Student: The target is a DUF6968 domain-containing protein from Hyphomicrobiales: MLIATRLITLIQNSNKIQVEVRLFAPIKEEADWICWYEIDWPSARRSSFAAGLDSMQAIYLAQQKIGIDIYMSNHHAKGSIYWQTPNSGYGFPVPKNGRVFLVGEDKIFDG

The starting minibinder is: MKSLIDVIREIIEGDNEEYRPYFPNFKRYLKKYEKGELTEEDYYDILILLNLVLTPDEIEEKLSQ

Co-folded model of the target and the binder:
Amino acid sequence: MLIATRLITLIQNSNKIQVEVRLFAPIKEEADWICWYEIDWPSARRSSFAAGLDSMQAIYLAQQKIGIDIYMSNHHAKGSIYWQTPNSGYGFPVPKNGRVFLVGEDKIFDG
Amino acid sequence: MKSLIDVIREIIEGDNEEYRPYFPNFKRYLKKYEKGELTEEDYYDILILLNLVLTPDEIEEKLSQ
């Protein structure tokens, strides 16, 4: 079940394409909880998950993983994507060990 | 020279409380590795997870040991 979305703008050949980031309801598994997410890149949809000890942790870790997933993408490296304005960050929580990736307002807001 | 799997084993065995929230993730990939079921996409996901707990420099240092 889809529970949250964010639209990120990708610039390709002077065209703006909206990329949907999707977060799904956590699912209880035998030993833990899994929270799936998708990043709907035009070339190929990225689908992955984070696991947590409860549903709250799974959701939180999935959002952290989304943040790093975006920062590690070639689209970020090329400077061709943005959330609100270019170079303003993407608004996902990033742990202190991932802070070296941060740009813009992501550097200021300590999630 | 260490693999990504060796690195996540060391993180779990070190039992640093700062990294404990991520252990369910690492344990899932270790279990998949033991079954011979890891894919290239799984290795990419492991690298993303490592960047949640280690800096890029720390990851490279561990892989070079």
């Amino acid at each position: 079940m889809l529970i949250a979305t964010r639209l990120i703008t990708l610039i390709q050949n002077s065209n703006k394409i909206q990329v949907e980031v999707r977060l799904f309801a956590p699912i209880k598994e035998e030993a833990d909880w899994i929270c799936w997410y998708e990043i709907d890149w035009p070339s190929a949809r990225r689908s992955s998950f984070a696991a947590g000890l409860d549903s709250m942790q799974a959701i939180y870790l999935a959002q952290q993983k989304i943040g790093i997933d975006i920062y590690m993408s070639n689209h970020h490296a090329k400077g061709s994507i943005y959330w609100q304005t270019p170079n303003s960050g993407y608004g996902f929580p990033v742990p202190k060990n991932g802070r070296v990736f941060l740009v813009g307002e992501d550097k200021i807001f300590d999630g | 020279m260490k693999s990504l799997i060796d690195v996540i084993r060391e993180i779990i065995e070190g039992d640093n409380e700062e990294y404990r929230p991520y252990f369910p993730n690492f344990k899932r990939y270790l279990k998949k590795y033991e079954k011979g079921e890891l894919t290239e996409e799984d290795y990419y996901d492991i690298l993303i997870l490592l960047n949640l707990v280690l800096t890029p420099d720390e990851i490279e240092e561990k892989l070079s040991q």

Tutor: All structures and binding outcomes here are computed, and none has been measured.

Student: The first variant changes binder arginine 28 to alanine and tyrosine 44 to leucine. Arg28 pairs with target Glu29 and Asp32; Tyr44 touches target Arg46. Where does it stand against the start?

Tutor: Behind in predicted binding, so the start remains the working design. Leu44 still touches target Arg46, but alanine loses both salt bridges, a plausible cost.

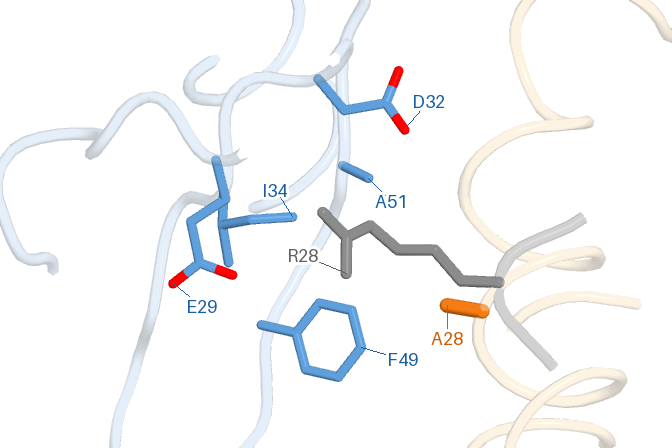
Arginine 28 to alanine near target Glu29 and Asp32, with the old side chain gray, the new orange and target residues blue. Only one of the repeated predictions is pictured each time, with dashes for its possible hydrogen bonds; the text goes by what most predictions agree on, which may be fewer bonds.

Student: With proline 21 to glutamine and arginine 28 to tyrosine, is it predicted to bind less well? Pro21 grazes target Gln57 and Leu61; Arg28 also touches target Phe49.

Tutor: No, about as well in the prediction, so the working design stays. Tyr28 keeps the Phe49 contact without the salt bridges, and Gln21 settles against Leu61, perhaps compensating.

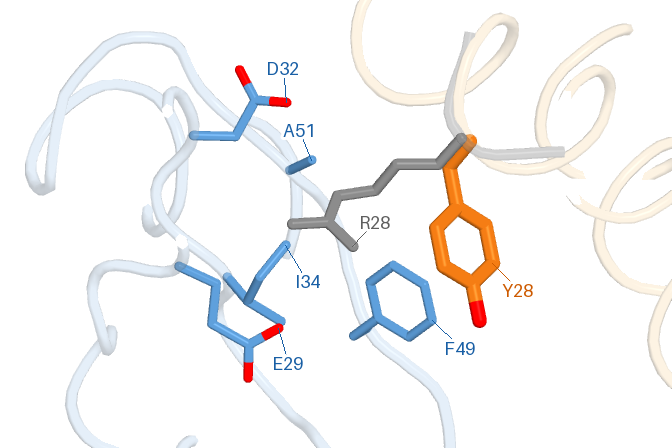
Arginine 28 to tyrosine near target Glu29, Asp32 and Phe49.

Student: Would asparagine 51 to isoleucine and leucine 52 to phenylalanine hurt the predicted grip? Asn51 touches target Met72 and Phe101; Leu52 touches target Gln64, Lys65, Ile68 and Pro95.

Tutor: No, they are predicted to improve it, and both are kept. Ile51 meets target Ile68, Asn97 and Phe101, while Phe52 reaches target Leu61. Together they probably fill this largely hydrophobic surface better. Binder Tyr44 also gains hydrogen bonds to target Asp69.

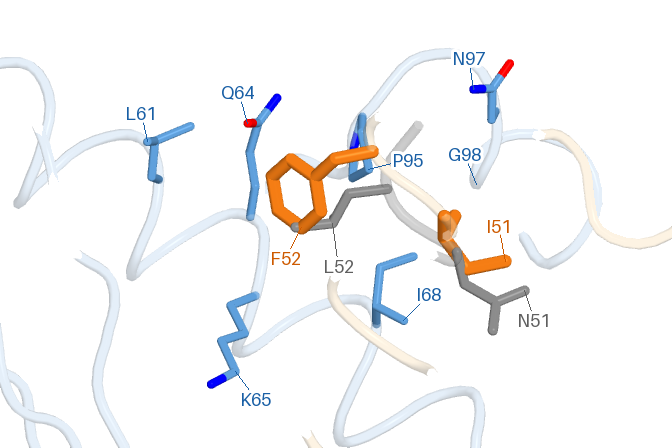
Asparagine 51 to isoleucine and leucine 52 to phenylalanine near target Leu61, Ile68 and Asn97.

Student: Is predicted binding preserved with leucine 4 to proline, proline 21 to glutamine and leucine 54 to phenylalanine? Leu4 has no steady contact, Pro21 grazes target Gln57, and Leu54 brushes target Asn97.

Tutor: Preserved and improved, as modelled, making this the working design. Gln21 hydrogen-bonds to target Gln57, and binder Tyr29 engages target Phe49 and Lys65. Pro4 and Phe54 add no contacts, so those gains may explain it, though no change is isolated.

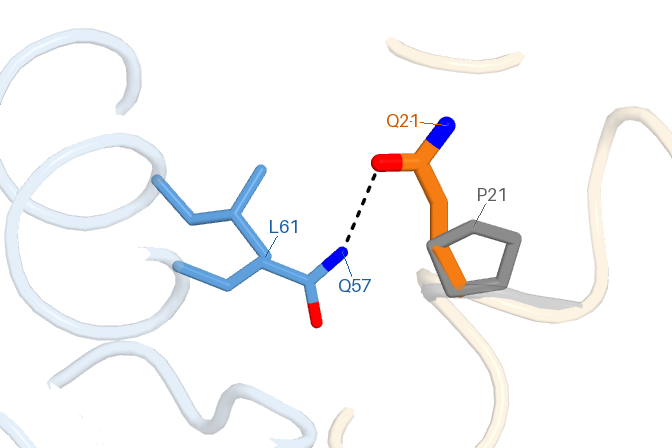
Proline 21 to glutamine near target Gln57 and Leu61.

Student: Would valine 53 to isoleucine and phenylalanine 54 to arginine tighten or loosen the modelled grip? Val53's backbone hydrogen-bonds to target Asn97, which Phe54 skims.

Tutor: Loosen it, the prediction says, so neither is kept. The contacts are unchanged and offer no explanation.

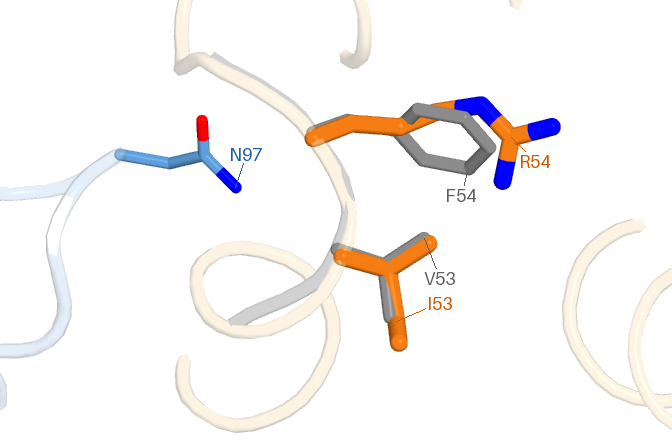
Valine 53 to isoleucine and phenylalanine 54 to arginine near target Asn97.

Student: Take tyrosine 22 to phenylalanine, arginine 28 to lysine and isoleucine 48 to phenylalanine. Tyr22 touches target Leu61, Arg28 has its salt bridges, and Ile48 contacts target Lys65, Ile68, Asp69 and Met72. Is it predicted to be stronger or weaker?

Tutor: A weaker predicted binder, so it is dropped. Phe22 and Lys28 retain their partners, but Phe48 loses target Lys65, and binder Tyr44 lets go of target Arg46 and Asp69. The new ring may crowd its neighbour.

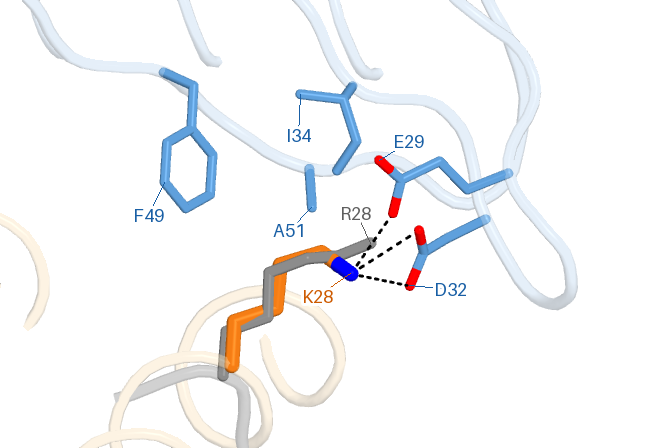
Arginine 28 to lysine near target Glu29 and Asp32.

Student: Where do proline 24 to valine, arginine 28 to glutamate and tyrosine 44 to phenylalanine leave us? Pro24 grazes target Ala51, Arg28 pairs with the two acids, and Tyr44 hydrogen-bonds to target Asp69 and Ser73.

Tutor: Behind the working design in predicted binding. Val24 gains packing, but Glu28 puts negative charge beside target Asp32, and Phe44 lacks the hydrogen-bonding hydroxyl. Either could hurt.

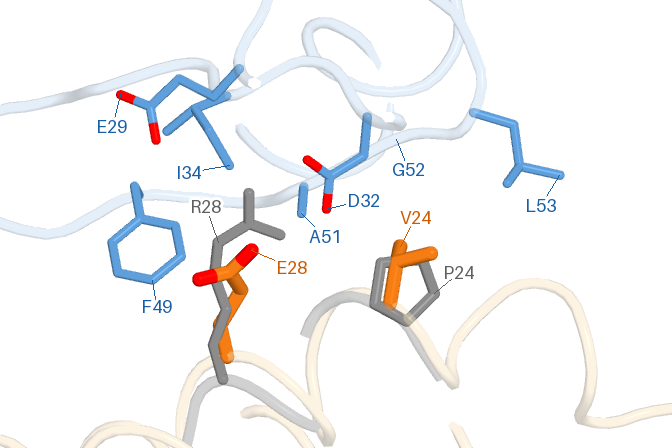
Arginine 28 to glutamate and proline 24 to valine near target Glu29, Asp32 and Ala51.

Student: Is it expected to bind less well with phenylalanine 23 to tyrosine, isoleucine 51 to histidine and phenylalanine 52 to leucine? Phe23 has no steady contact, Ile51 touches target Ile68, Asn97 and Phe101, and Phe52 reaches target Leu61 and Lys65.

Tutor: Yes, far less well by prediction. His51 brings polarity to a hydrophobic patch, and Leu52 loses Leu61 and Lys65, probably undoing the earlier fit.

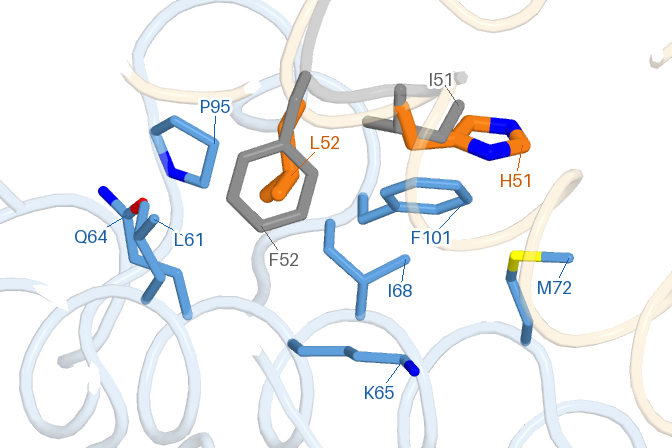
Isoleucine 51 to histidine and phenylalanine 52 to leucine near target Leu61, Ile68 and Phe101.

Student: Would asparagine 25 to valine, glutamate 41 to glutamine and threonine 55 to tyrosine hurt? Asn25 hydrogen-bonds to target Ala51's backbone, Glu41 skims target Arg46, and Thr55 touches target Asn97.

Tutor: Yes, predicted binding weakens greatly. Gln41 gains a hydrogen bond to Arg46 and Tyr55 still touches Asn97, but valine cannot bond to the target strand, a possible cause.

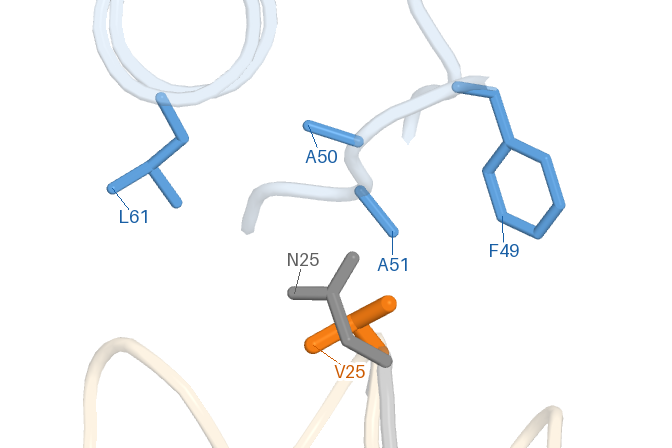
Asparagine 25 to valine near target Phe49 and Ala51.

Student: Is computed binding preserved with aspartate 45 to methionine, isoleucine 51 to asparagine and valine 53 to proline? Asp45 pairs with target Arg46 and Lys65; Ile51 and Val53 contact target Asn97.

Tutor: No, it is predicted to fall sharply, and the binder sits differently. Met45 cannot form salt bridges, Asn51 leaves target Ile68 and Phe101, and Pro53 loses the backbone hydrogen bond. Any could contribute.

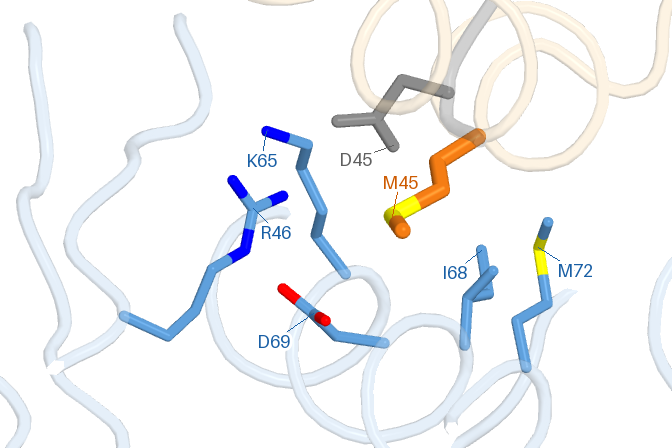
Aspartate 45 to methionine near target Arg46 and Lys65, with the old binder laid onto the new pose.

Student: Would tyrosine 22 to glutamate, asparagine 25 to glutamine and phenylalanine 54 to isoleucine tighten or loosen the predicted grip? The old residues meet target Leu61, Ala51 and, faintly, Asn97, respectively.

Tutor: Loosen it greatly, as modelled. Gln25 and Ile54 gain hydrogen bonds, but Glu22 sets a charge against hydrophobic Leu61, which may be costly. Binder Tyr29 also disengages.

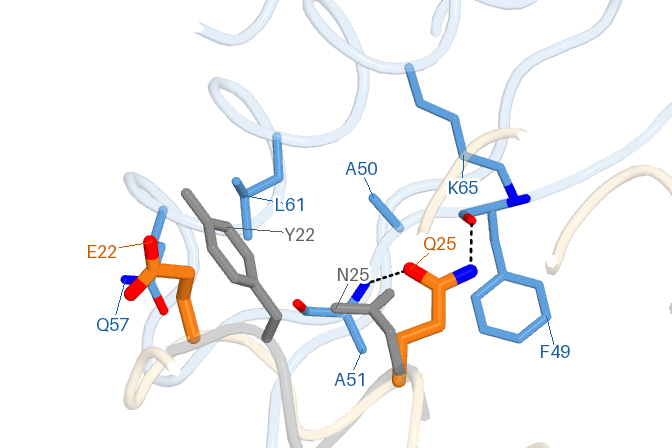
Asparagine 25 to glutamine and tyrosine 22 to glutamate near target Phe49, Ala51 and Leu61.

Student: Is the modelled binding stronger or weaker with glutamine 21 to glutamate and phenylalanine 52 to isoleucine? Gln21 bonds to target Gln57; Phe52 lies against target Leu61, Gln64, Lys65 and Pro95.

Tutor: Much weaker in the prediction. Both keep their partners, so direct contacts explain little. Isoleucine may fill the space less fully, and binder Tyr29 again disengages.

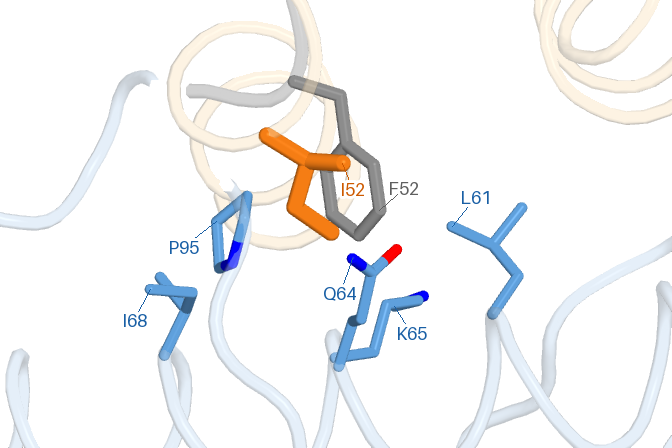
Phenylalanine 52 to isoleucine near target Leu61, Gln64, Lys65 and Pro95.

Student: Where does phenylalanine 52 to leucine with threonine 55 to aspartate stand? Phe52 has those four partners, and Thr55 rests on target Asn97.

Tutor: Far behind the working design in predicted binding. Leu52 loses target Leu61 and Lys65, and Asp55 only brushes Asn97, suggesting poorer packing at both.

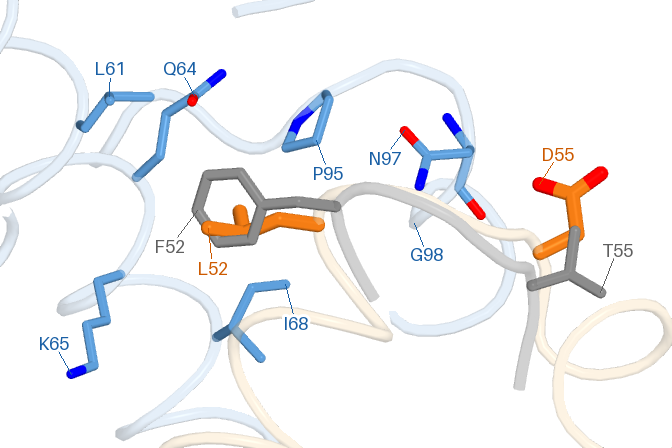
Phenylalanine 52 to leucine and threonine 55 to aspartate near target Leu61, Lys65 and Asn97.

Student: With glutamate 41 to glutamine and isoleucine 48 to tyrosine, is it predicted to bind less well? Glu41 skims target Arg46; Ile48 sits against the target helix carrying Lys65.

Tutor: Yes, less well by prediction. Gln41 makes little contact. Like phenylalanine before it, Tyr48 loses Lys65 while binder Tyr44 loses contacts, suggesting that rings fit poorly here.

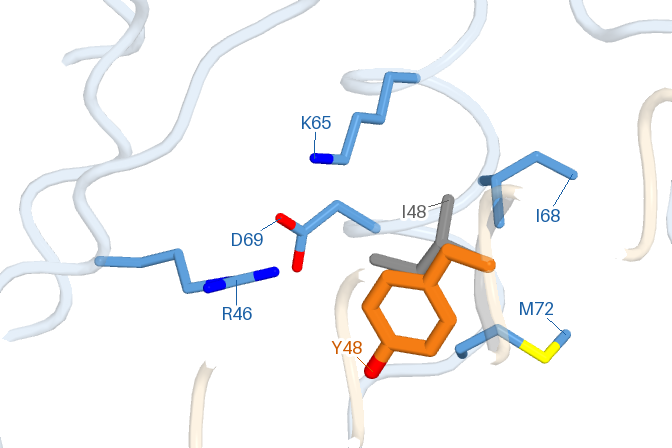
Isoleucine 48 to tyrosine near target Lys65, Ile68, Asp69 and Met72.

Student: Would glutamine 21 to asparagine and valine 53 to asparagine hurt? Gln21 hydrogen-bonds to target Gln57, and Val53's backbone to target Asn97.

Tutor: Yes, the predicted loss is large. Asn53 keeps its backbone bond, but Asn21 merely touches Gln57, perhaps too short to bond.

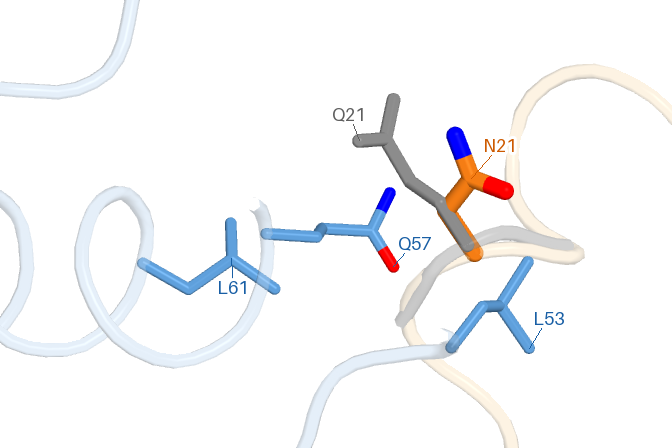
Glutamine 21 to asparagine near target Gln57.

Student: Is binding expected to hold with asparagine 25 to serine, arginine 28 to threonine and phenylalanine 52 to valine? The old residues engage target Ala51, the Glu29 and Asp32 pair, and Leu61, respectively.

Tutor: No, predicted binding is greatly reduced. Ser25 keeps its hydrogen bond, but Thr28 loses the salt bridges and Val52 loses target Leu61 and Gln64. Shorter side chains probably leave gaps.

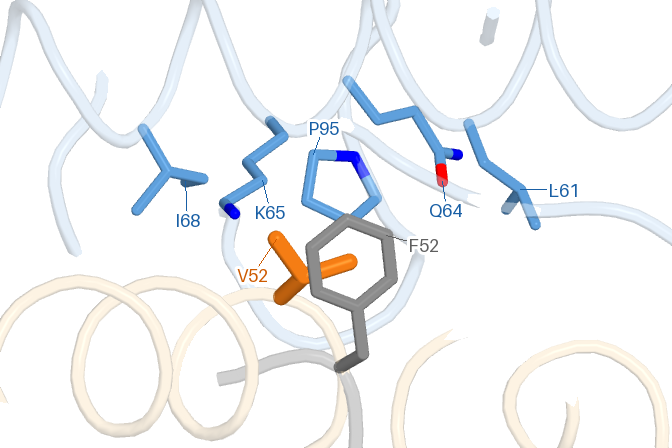
Phenylalanine 52 to valine near target Leu61, Gln64 and Lys65.

Student: Would tyrosine 29 to tryptophan and leucine 47 to tyrosine tighten or loosen the modelled grip? Binder Tyr29 touches target Phe49 and hydrogen-bonds to target Lys65; Leu47 grazes target Met72.

Tutor: Loosen it, as computed. Tyr47 leans on Met72, but Trp29 loses the Lys65 bond, which may matter more.

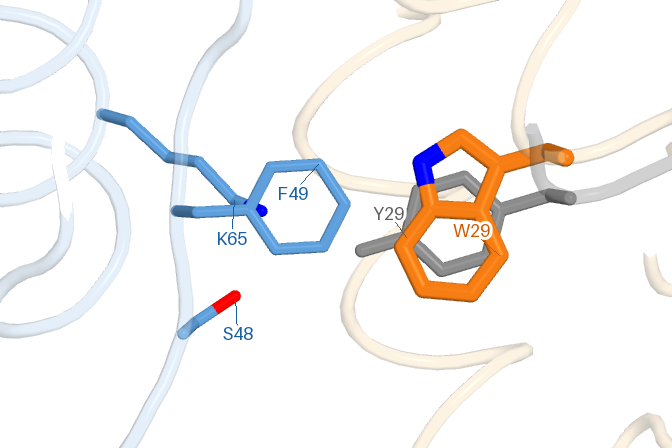
Tyrosine 29 to tryptophan near target Phe49 and Lys65.

Student: Is predicted binding stronger or weaker with glutamate 41 to glutamine and valine 53 to phenylalanine? Glu41 skims target Arg45 and Arg46; Val53's backbone bonds to target Asn97.

Tutor: Much weaker, as modelled. Gln41 hydrogen-bonds to Arg46 and Phe53 keeps the backbone bond. Binder Arg28 loses target Glu29 and binder Tyr29 loses target Phe49, but the cause is unclear.

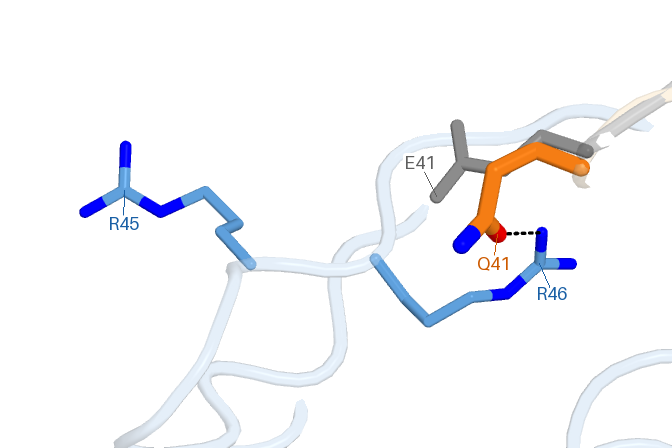
Glutamate 41 to glutamine near target Arg45 and Arg46.

Student: Which design is best overall?

Tutor: The fourth variant, predicted to bind far better than the start through a confidently modelled interface. It carries Pro4, Gln21, Ile51, Phe52 and Phe54: MKSPIDVIREIIEGDNEEYRQYFPNFKRYLKKYEKGELTEEDYYDILILLIFVFTPDEIEEKLSQ

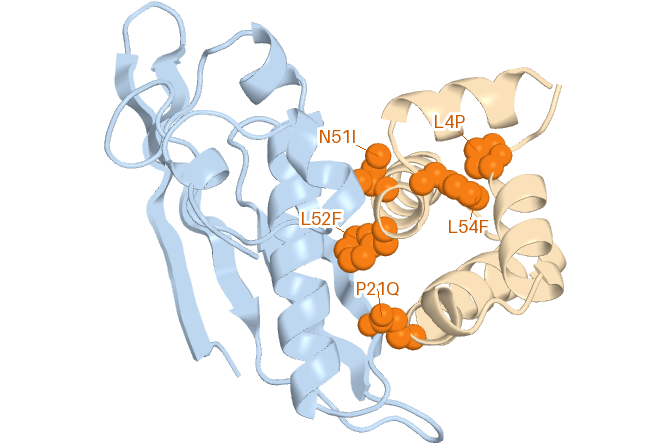
The final complex, with the target pale blue, the binder pale orange and changed side chains as orange spheres.

Student: What does this target want from a binder?

Tutor: The predictions favor a hydrophobic centre, with binder Ile48, Ile51 and Phe52 covering target Leu61, Ile68, Met72, Pro95 and Phe101. Around it they favor opposite charges: binder Arg28 facing target Glu29 and Asp32, and binder Asp45 facing target Arg46 and Lys65. Binder Gln21, Asn25, Tyr29 and Tyr44 supply hydrogen bonds to target Gln57, Ala51, Lys65 and Asp69, respectively.

On the binder, the predictions argue against rings at 48, polar residues at 51, smaller residues at 52, negative charge at 22 or 28, and replacing Val53. Since changes always came in groups, each of these preferences is an inference.